# Nanobody substitutions against a bacterial XRE family transcriptional regulator

Target sequence: MNSLKLFGKRLKELRKINKLTQEQLSEIIGLDPKQICRIENGACFTTFETLQKISKVFNVEISDLFFFEHKKPKDALINEMNEIFQSASDDQIQLIYKIVKAINF

Starting nanobody, numbered sequentially like the target: QVQLQESGGGLVQAGGSLRLSCAVSGITVSDYNMYWYRQAPGKQRELVAIILISGVRLYADSAKGRFTISRDNTKNTVYLQMDNLKPEDTAVYYCNAADGEIRYWGQGTQVTVSS

A model of the two together, with the target as the first chain:
Amino acid sequence: MNSLKLFGKRLKELRKINKLTQEQLSEIIGLDPKQICRIENGACFTTFETLQKISKVFNVEISDLFFFEHKKPKDALINEMNEIFQSASDDQIQLIYKIVKAINF
Amino acid sequence: QVQLQESGGGLVQAGGSLRLSCAVSGITVSDYNMYWYRQAPGKQRELVAIILISGVRLYADSAKGRFTISRDNTKNTVYLQMDNLKPEDTAVYYCNAADGEIRYWGQGTQVTVSS
């Protein structure tokens, strides 16, 4: 997956969570709406100054802009969790268990 | 029926302060991104301040350090505290509520800052 496309997808995700259109986000950070569209589609990147503005708008760290989340199949997620559980310490497993038990299924 | 009604405008001398209010009915302000815009005669409408649904507050460069946006969810009202006012702040100030493409506008309140 192209890093520009991953960043663009992350930006779109955060924008929609905050109930903003591309036009509204561009107005807030001072960019052309076409530029927001290009960034979200992975056609270009942006400047560090713009990353700072984006992180402030979404109230996240700049590093969180690169935390690429995408839906994975249930089986892939279960496999990753099993690997985490196998490498976790006894204390970590106790904490994980408590957190999971707090979720209402 | 959604209504946004601005109030608190008026005439003030340079260096003075005003507090604008946007009383909202028909929607809950905490579910919307709430905006203040202003438009001076012969100029384009410009963004002044935003309070996002997350509670994050953002300001245009012209407003930073002088204006403060806030909301009172119990009164379903958004405020714009304007301090150290300058003649160039003279404009009609508009409240706007937005949820993506959905937008509602107030009628505006006149602010006039004399030198």

All structures and outcomes here come from computational prediction, not measurement.

## I to A at position 53, V to K at position 56

In the binder's CDR2, I53 packs against target N18 and K19, and V56 against target N59. The pair, as modeled, appears to impair binding severely. No reliable pose emerges, possibly because nonpolar packing suffers at both sites. The starting nanobody remains the best design so far.

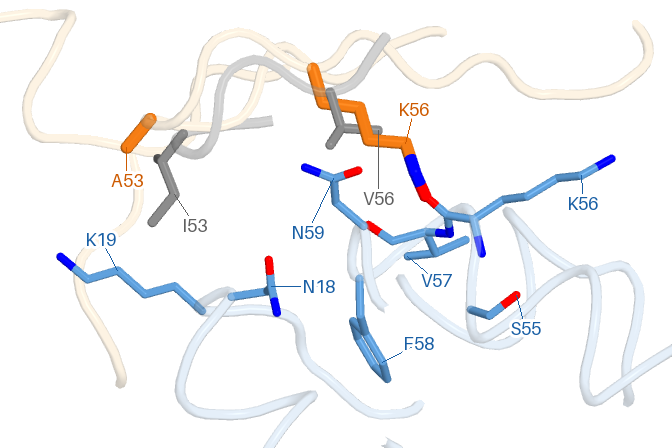
I to A at position 53 and V to K at position 56 near target N18, K19 and N59, with old side chains gray, new ones orange and target residues blue. Each close-up shows one of several predicted models, with close polar atoms joined by dashes; the description keeps to bonds found in a majority of the models.

## I to Q at position 53, D to Q at position 99

Binder I53 and CDR3's D99 both lie against target K19, with D99 forming a salt bridge. Provided both glutamines are present, the predicted hold loosens greatly. The complex is uncertain; neutral glutamine cannot keep the salt bridge, but its share of the loss is unknown. Neither is kept.

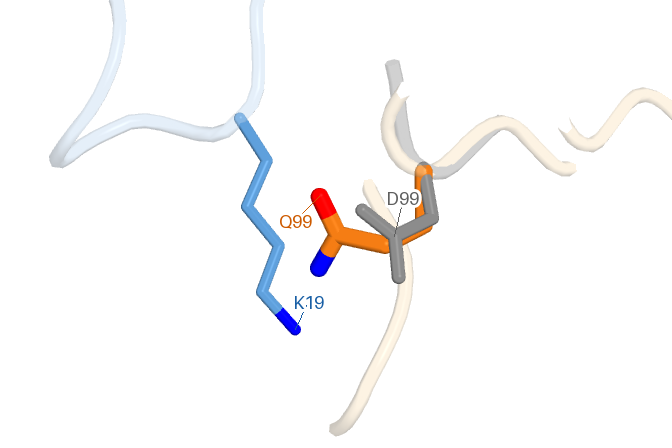
D to Q at position 99, overlaid on the earlier pose beside target K19.

## S to P at position 54, G to S at position 100

Binder S54 grazes target N18, while G100 hydrogen-bonds through its backbone to target K19 and Q24. With these substitutions, computed binding is far weaker than for the best design so far, and no dependable pose forms. Adding proline or removing glycine could each distort a loop. Both are dropped.

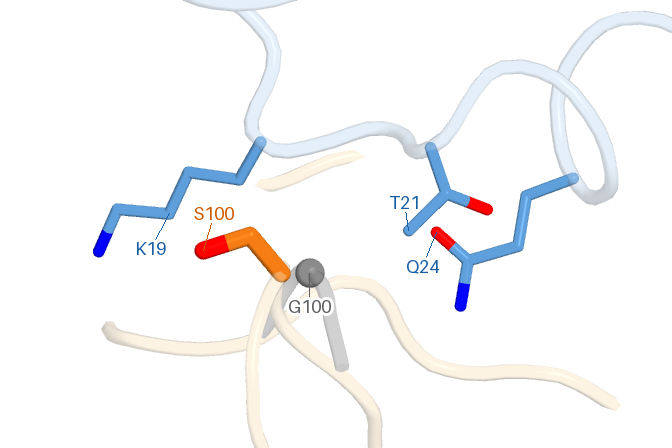
G to S at position 100, overlaid on the earlier pose near target K19, T21 and Q24.

## N to H at position 33, I to L at position 50

The binder's N33, in CDR1, hydrogen-bonds to the backbone of target N18 and K19; its I50 packs on target I28. This pair appears to impair modeled binding and is discarded. H33 keeps the bonds and adds target L20, and L50 still meets I28, but binder I53 loses target N18. The larger histidine may shift the neighboring loop.

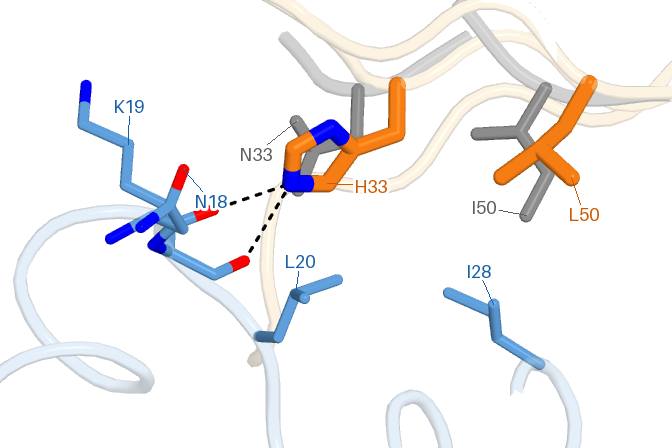
N to H at position 33 and I to L at position 50, with target N18, K19, L20 and I28.

## D to N at position 31, I to G at position 50

Binder D31 bonds through its backbone to target K19, and binder I50 covers target I28. Once both change, the predicted hold loosens sharply, without a credible pose. Glycine plausibly leaves a hydrophobic gap, though its effect is not isolated. The starting sequence stays.

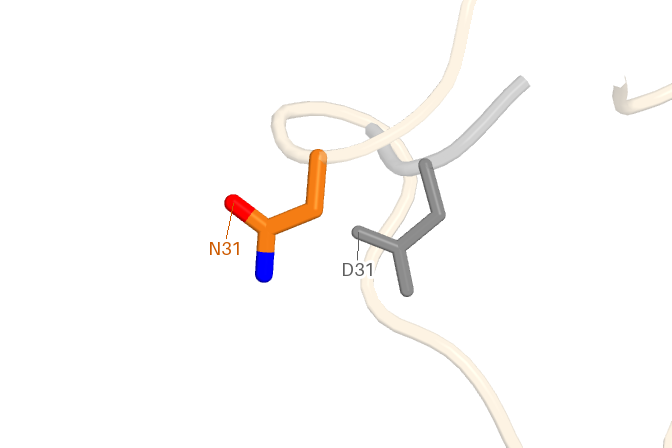
D to N at position 31, with no target residue close enough to draw.

## I to L at position 53, S to T at position 54

Binder I53 rests on target N18 and K19, and S54 brushes N18. With both replaced, predicted binding is about the same as for the best design so far. L53 packs only on K19 and T54 stays peripheral, suggesting tolerance for conservative changes here. Neither is adopted.

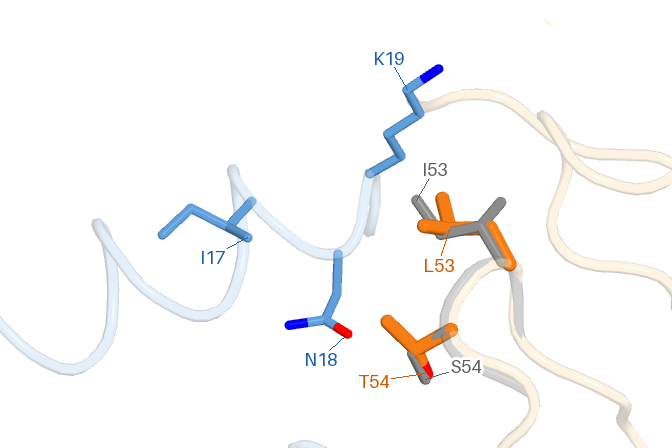
I to L at position 53 and S to T at position 54, beside target I17, N18 and K19.

## D to M at position 31, L to P at position 52

The backbone of binder D31 bonds to target K19, while binder L52 packs on target V57. Modeled together, the substitutions appear to impair binding greatly and are set aside. The binder cannot be placed reliably; proline may both remove packing and bend CDR2.

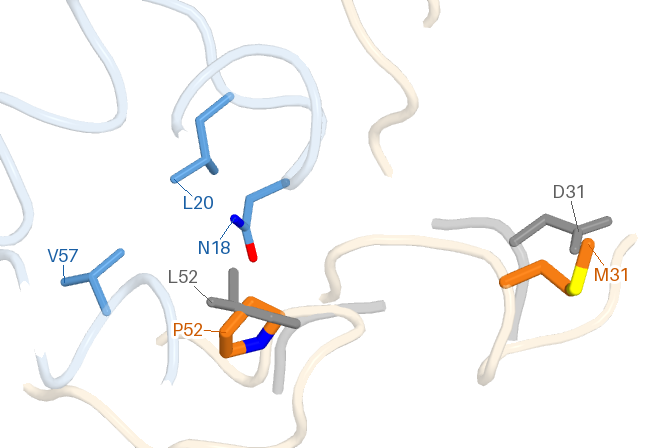
D to M at position 31 and L to P at position 52, with target N18, L20 and V57.

## Y to I at position 35, I to L at position 53

Binder Y35 lightly touches target L20, Q24, E27 and I28; binder I53 meets target N18 and K19. Given this pair, the predicted hold loosens drastically and no trustworthy pose remains. Because L53 is tolerated alongside T54, suspicion falls on losing the ring at position 35. Both are dropped.

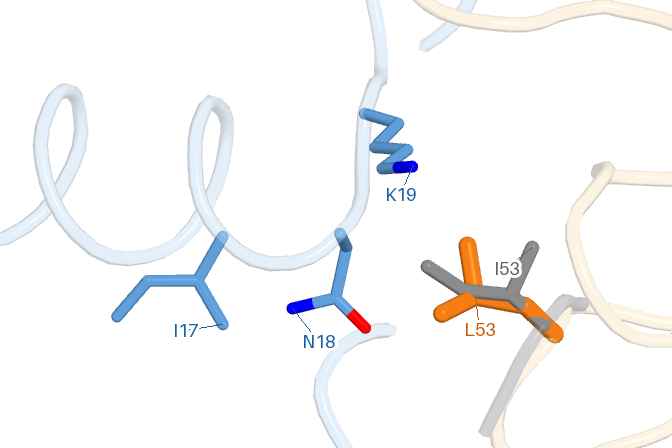
I to L at position 53, near target I17, N18 and K19.

## V to E at position 56, G to L at position 100

Binder V56 packs on target N59, and the backbone of binder G100 bonds to target K19 and Q24. With both replaced, computed binding is much weaker than for the best design so far, which stands. The pose is unresolved. As with serine, position 100 may lack room for a side chain.

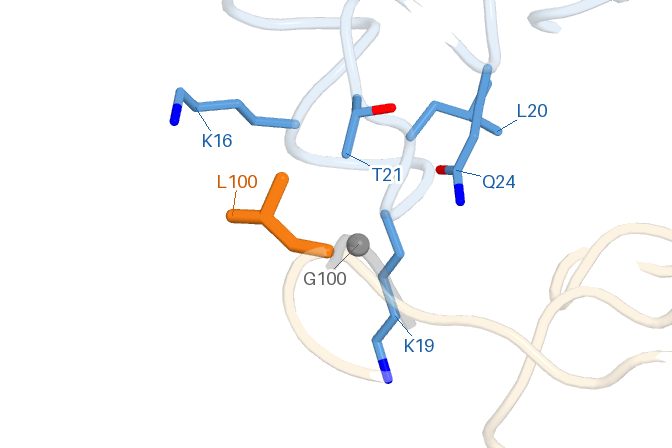
G to L at position 100, overlaid on the earlier pose near target K19, T21 and Q24.

## N to I at position 33, S to Y at position 54

Binder N33 bonds to the target backbone at N18 and K19, and binder S54 skims N18. In the model, this pair appears to impair binding severely, leaving no convincing complex. Isoleucine's side chain cannot hydrogen-bond, and tyrosine may crowd the edge. Neither carries forward.

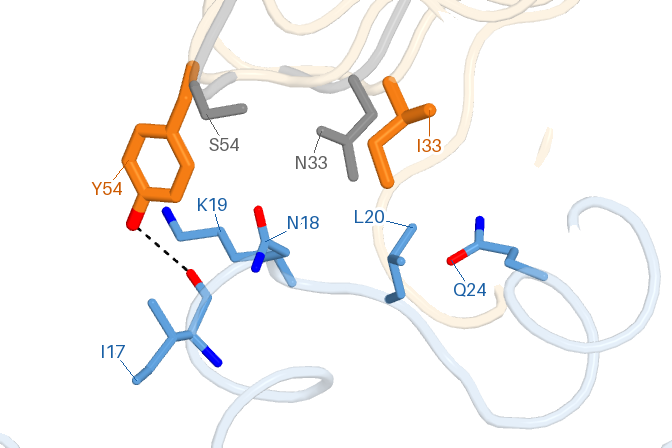
N to I at position 33 and S to Y at position 54, with target N18, K19 and L20.

## S to F at position 54, L to K at position 58

Binder S54 just reaches target N18, while binder L58 lies on target K56 and V57. Provided both substitutions are present, the expected hold loosens greatly, with no reliable placement. The new lysine could repel target K56, or the ring could fit poorly. Both are discarded.

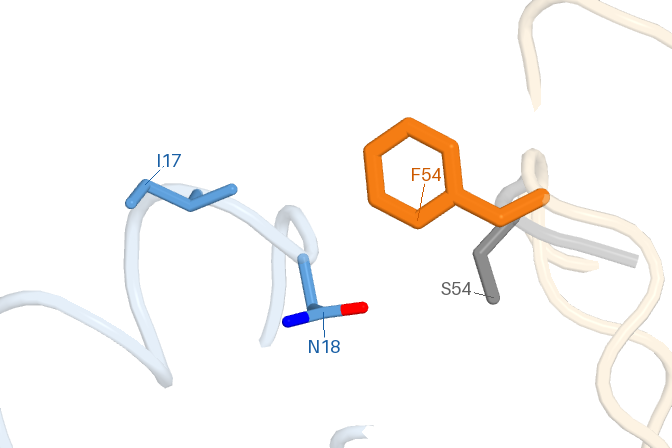
S to F at position 54, overlaid on the earlier pose near target I17 and N18.

## S to L at position 54, R to I at position 103

Binder S54 and R103 make glancing contact with target N18 and Q24, respectively. With the pair in place, predicted binding roughly matches the best design so far, which is retained. L54 also brushes target I17, I103 still grazes Q24, and binder E101 loses its packing on target T21. Both substituted positions seem peripheral.

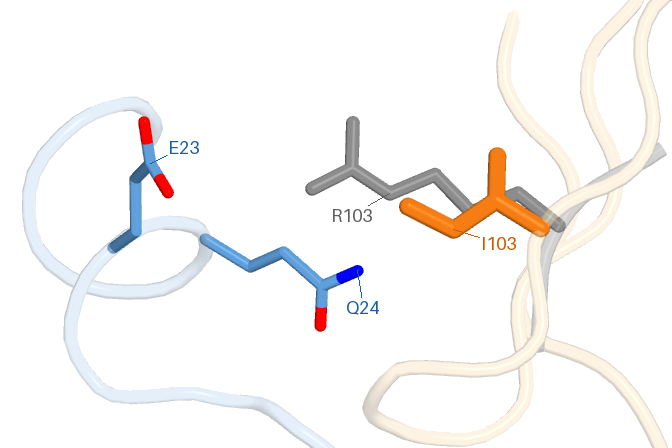
R to I at position 103, beside target E23 and Q24.

## I to E at position 53, L to D at position 58

Binder I53 packs on target N18 and K19, and binder L58 on target K56 and V57. The two acids appear to impair modeled binding greatly and are not kept. No dependable pose forms despite the nearby target lysines, perhaps because charge cannot replace lost packing.

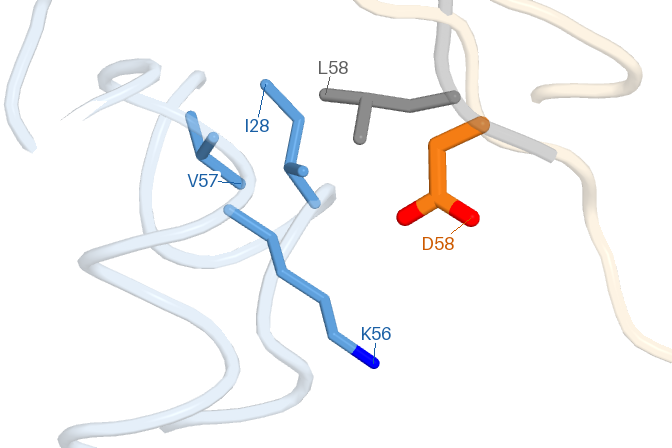
L to D at position 58, with target I28, K56 and V57.

## I to Y at position 53, L to E at position 58

Again, binder I53 starts against target N18 and K19, and binder L58 against target K56 and V57. With tyrosine and glutamate present, the predicted hold tightens, making this the best design so far.

Y53 keeps the packing and adds a hydrogen bond to the backbone of target I17. E58 keeps its neighbors, reaches target I28 and forms a salt bridge with target K56, although binder D99 loses its bridge to target K19. Glutamate's extra carbon may give it reach and packing that aspartate lacks. Either substitution, or both, could explain the gain.

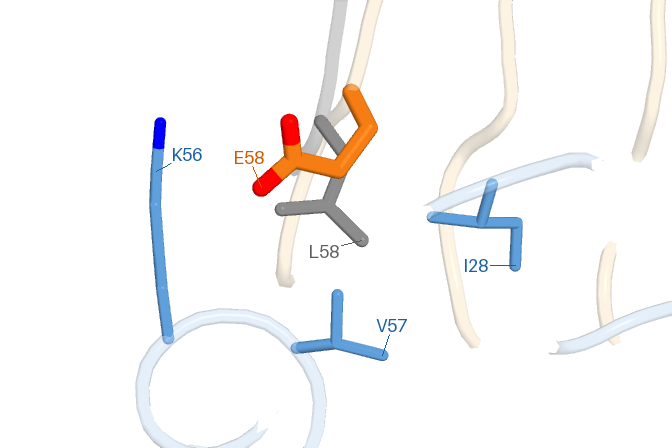
L to E at position 58, with target I28, K56 and V57.

## D to H at position 31, S to D at position 54

Binder D31 bonds through its backbone to target K19, and binder S54 grazes target N18. With both changed, computed binding is far weaker than for the best design so far. The pose becomes uncertain, and the old contacts do not explain why. Only Y53 and E58 carry forward.

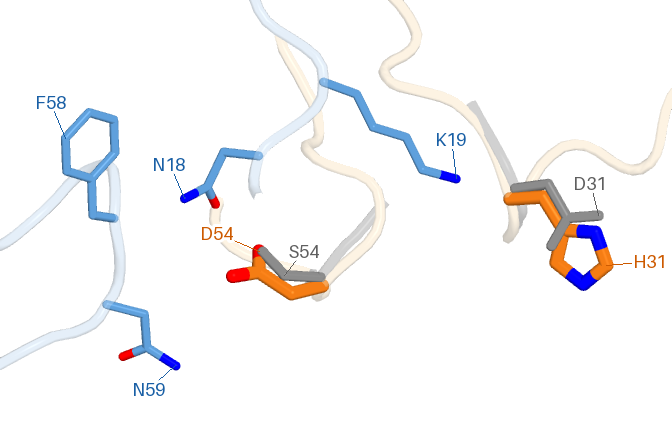
D to H at position 31 and S to D at position 54, overlaid on the earlier pose near target N18 and K19.

## D to K at position 31, Y to F at position 35

In CDR1, D31 makes its backbone bond to target K19, and Y35 lightly touches target L20, Q24 and E27. As modeled, this pair appears to enhance binding, and it joins the best design so far.

K31 preserves the backbone bond, and F35 packs on Q24. Shedding the hydroxyl may let the ring settle closer. The contacts reveal no advantage for lysine, and neither substitution is tested alone.

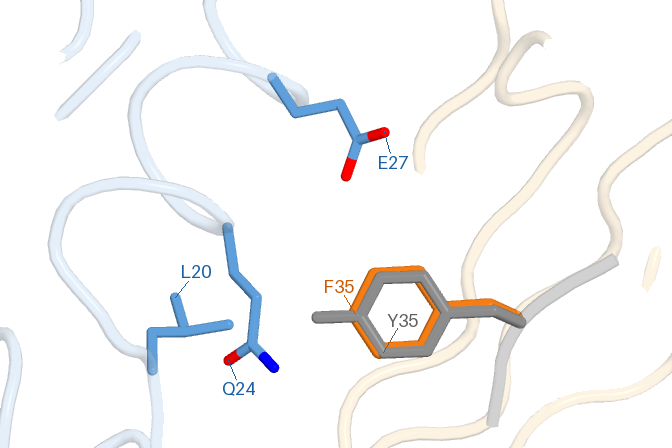
Y to F at position 35, with target L20, Q24 and E27.

## Y to I at position 53, E to D at position 101

Binder Y53 bonds to the backbone of target I17 and packs on N18 and K19; CDR3's E101 packs on target T21. Provided both are replaced, the predicted hold loosens greatly, so neither substitution is kept.

I53 retains the packing but loses the bond, and the shorter D101 only brushes T21. Both losses probably matter, and the return of binder D99's salt bridge to target K19 does not compensate.

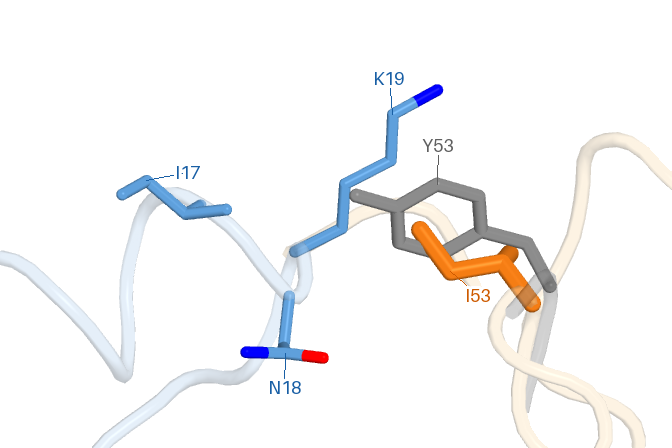
Y to I at position 53, beside target I17, N18 and K19.

## The final design and the target's preferences

The best design overall carries K31, F35, Y53 and E58. It is predicted to bind far better than the starting nanobody, with moderate confidence in its interface.

Final sequence: QVQLQESGGGLVQAGGSLRLSCAVSGITVSKYNMFWYRQAPGKQRELVAIILYSGVREYADSAKGRFTISRDNTKNTVYLQMDNLKPEDTAVYYCNAADGEIRYWGQGTQVTVSS

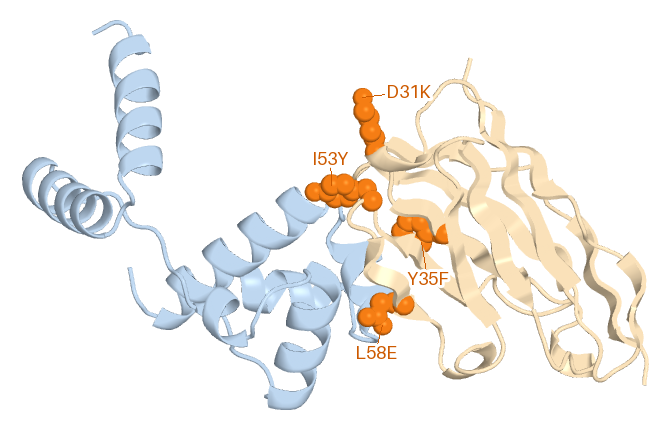
The final complex, with the target pale blue, the binder pale orange and side chains differing from the start as orange spheres.

The predictions favor hydrogen bonds to the target's backbone from I17 to K19. These come from tyrosine at binder position 53, asparagine at 33, and the backbone at 31 and 100, where glycine seems worth preserving.

They also favor nonpolar binder residues I50, L52 and V56 over target I28, L20 and V57, with phenylalanine at 35 against target Q24. Glutamate suits binder position 58, opposite target K56, and 101, against target T21. The framework's Y37 and L47 meet target E27, but alternatives are untested.

Substitutions to avoid, judging only from pairs, include proline in CDR2, glycine at 50, isoleucine at 33 or 35, charge at 56, small or polar aliphatic residues at 53, aromatics or aspartate at 54, and lysine or aspartate at 58. Binder D99's salt bridge appears dispensable in the improved designs, where the predictions favor polar contacts combined with packing.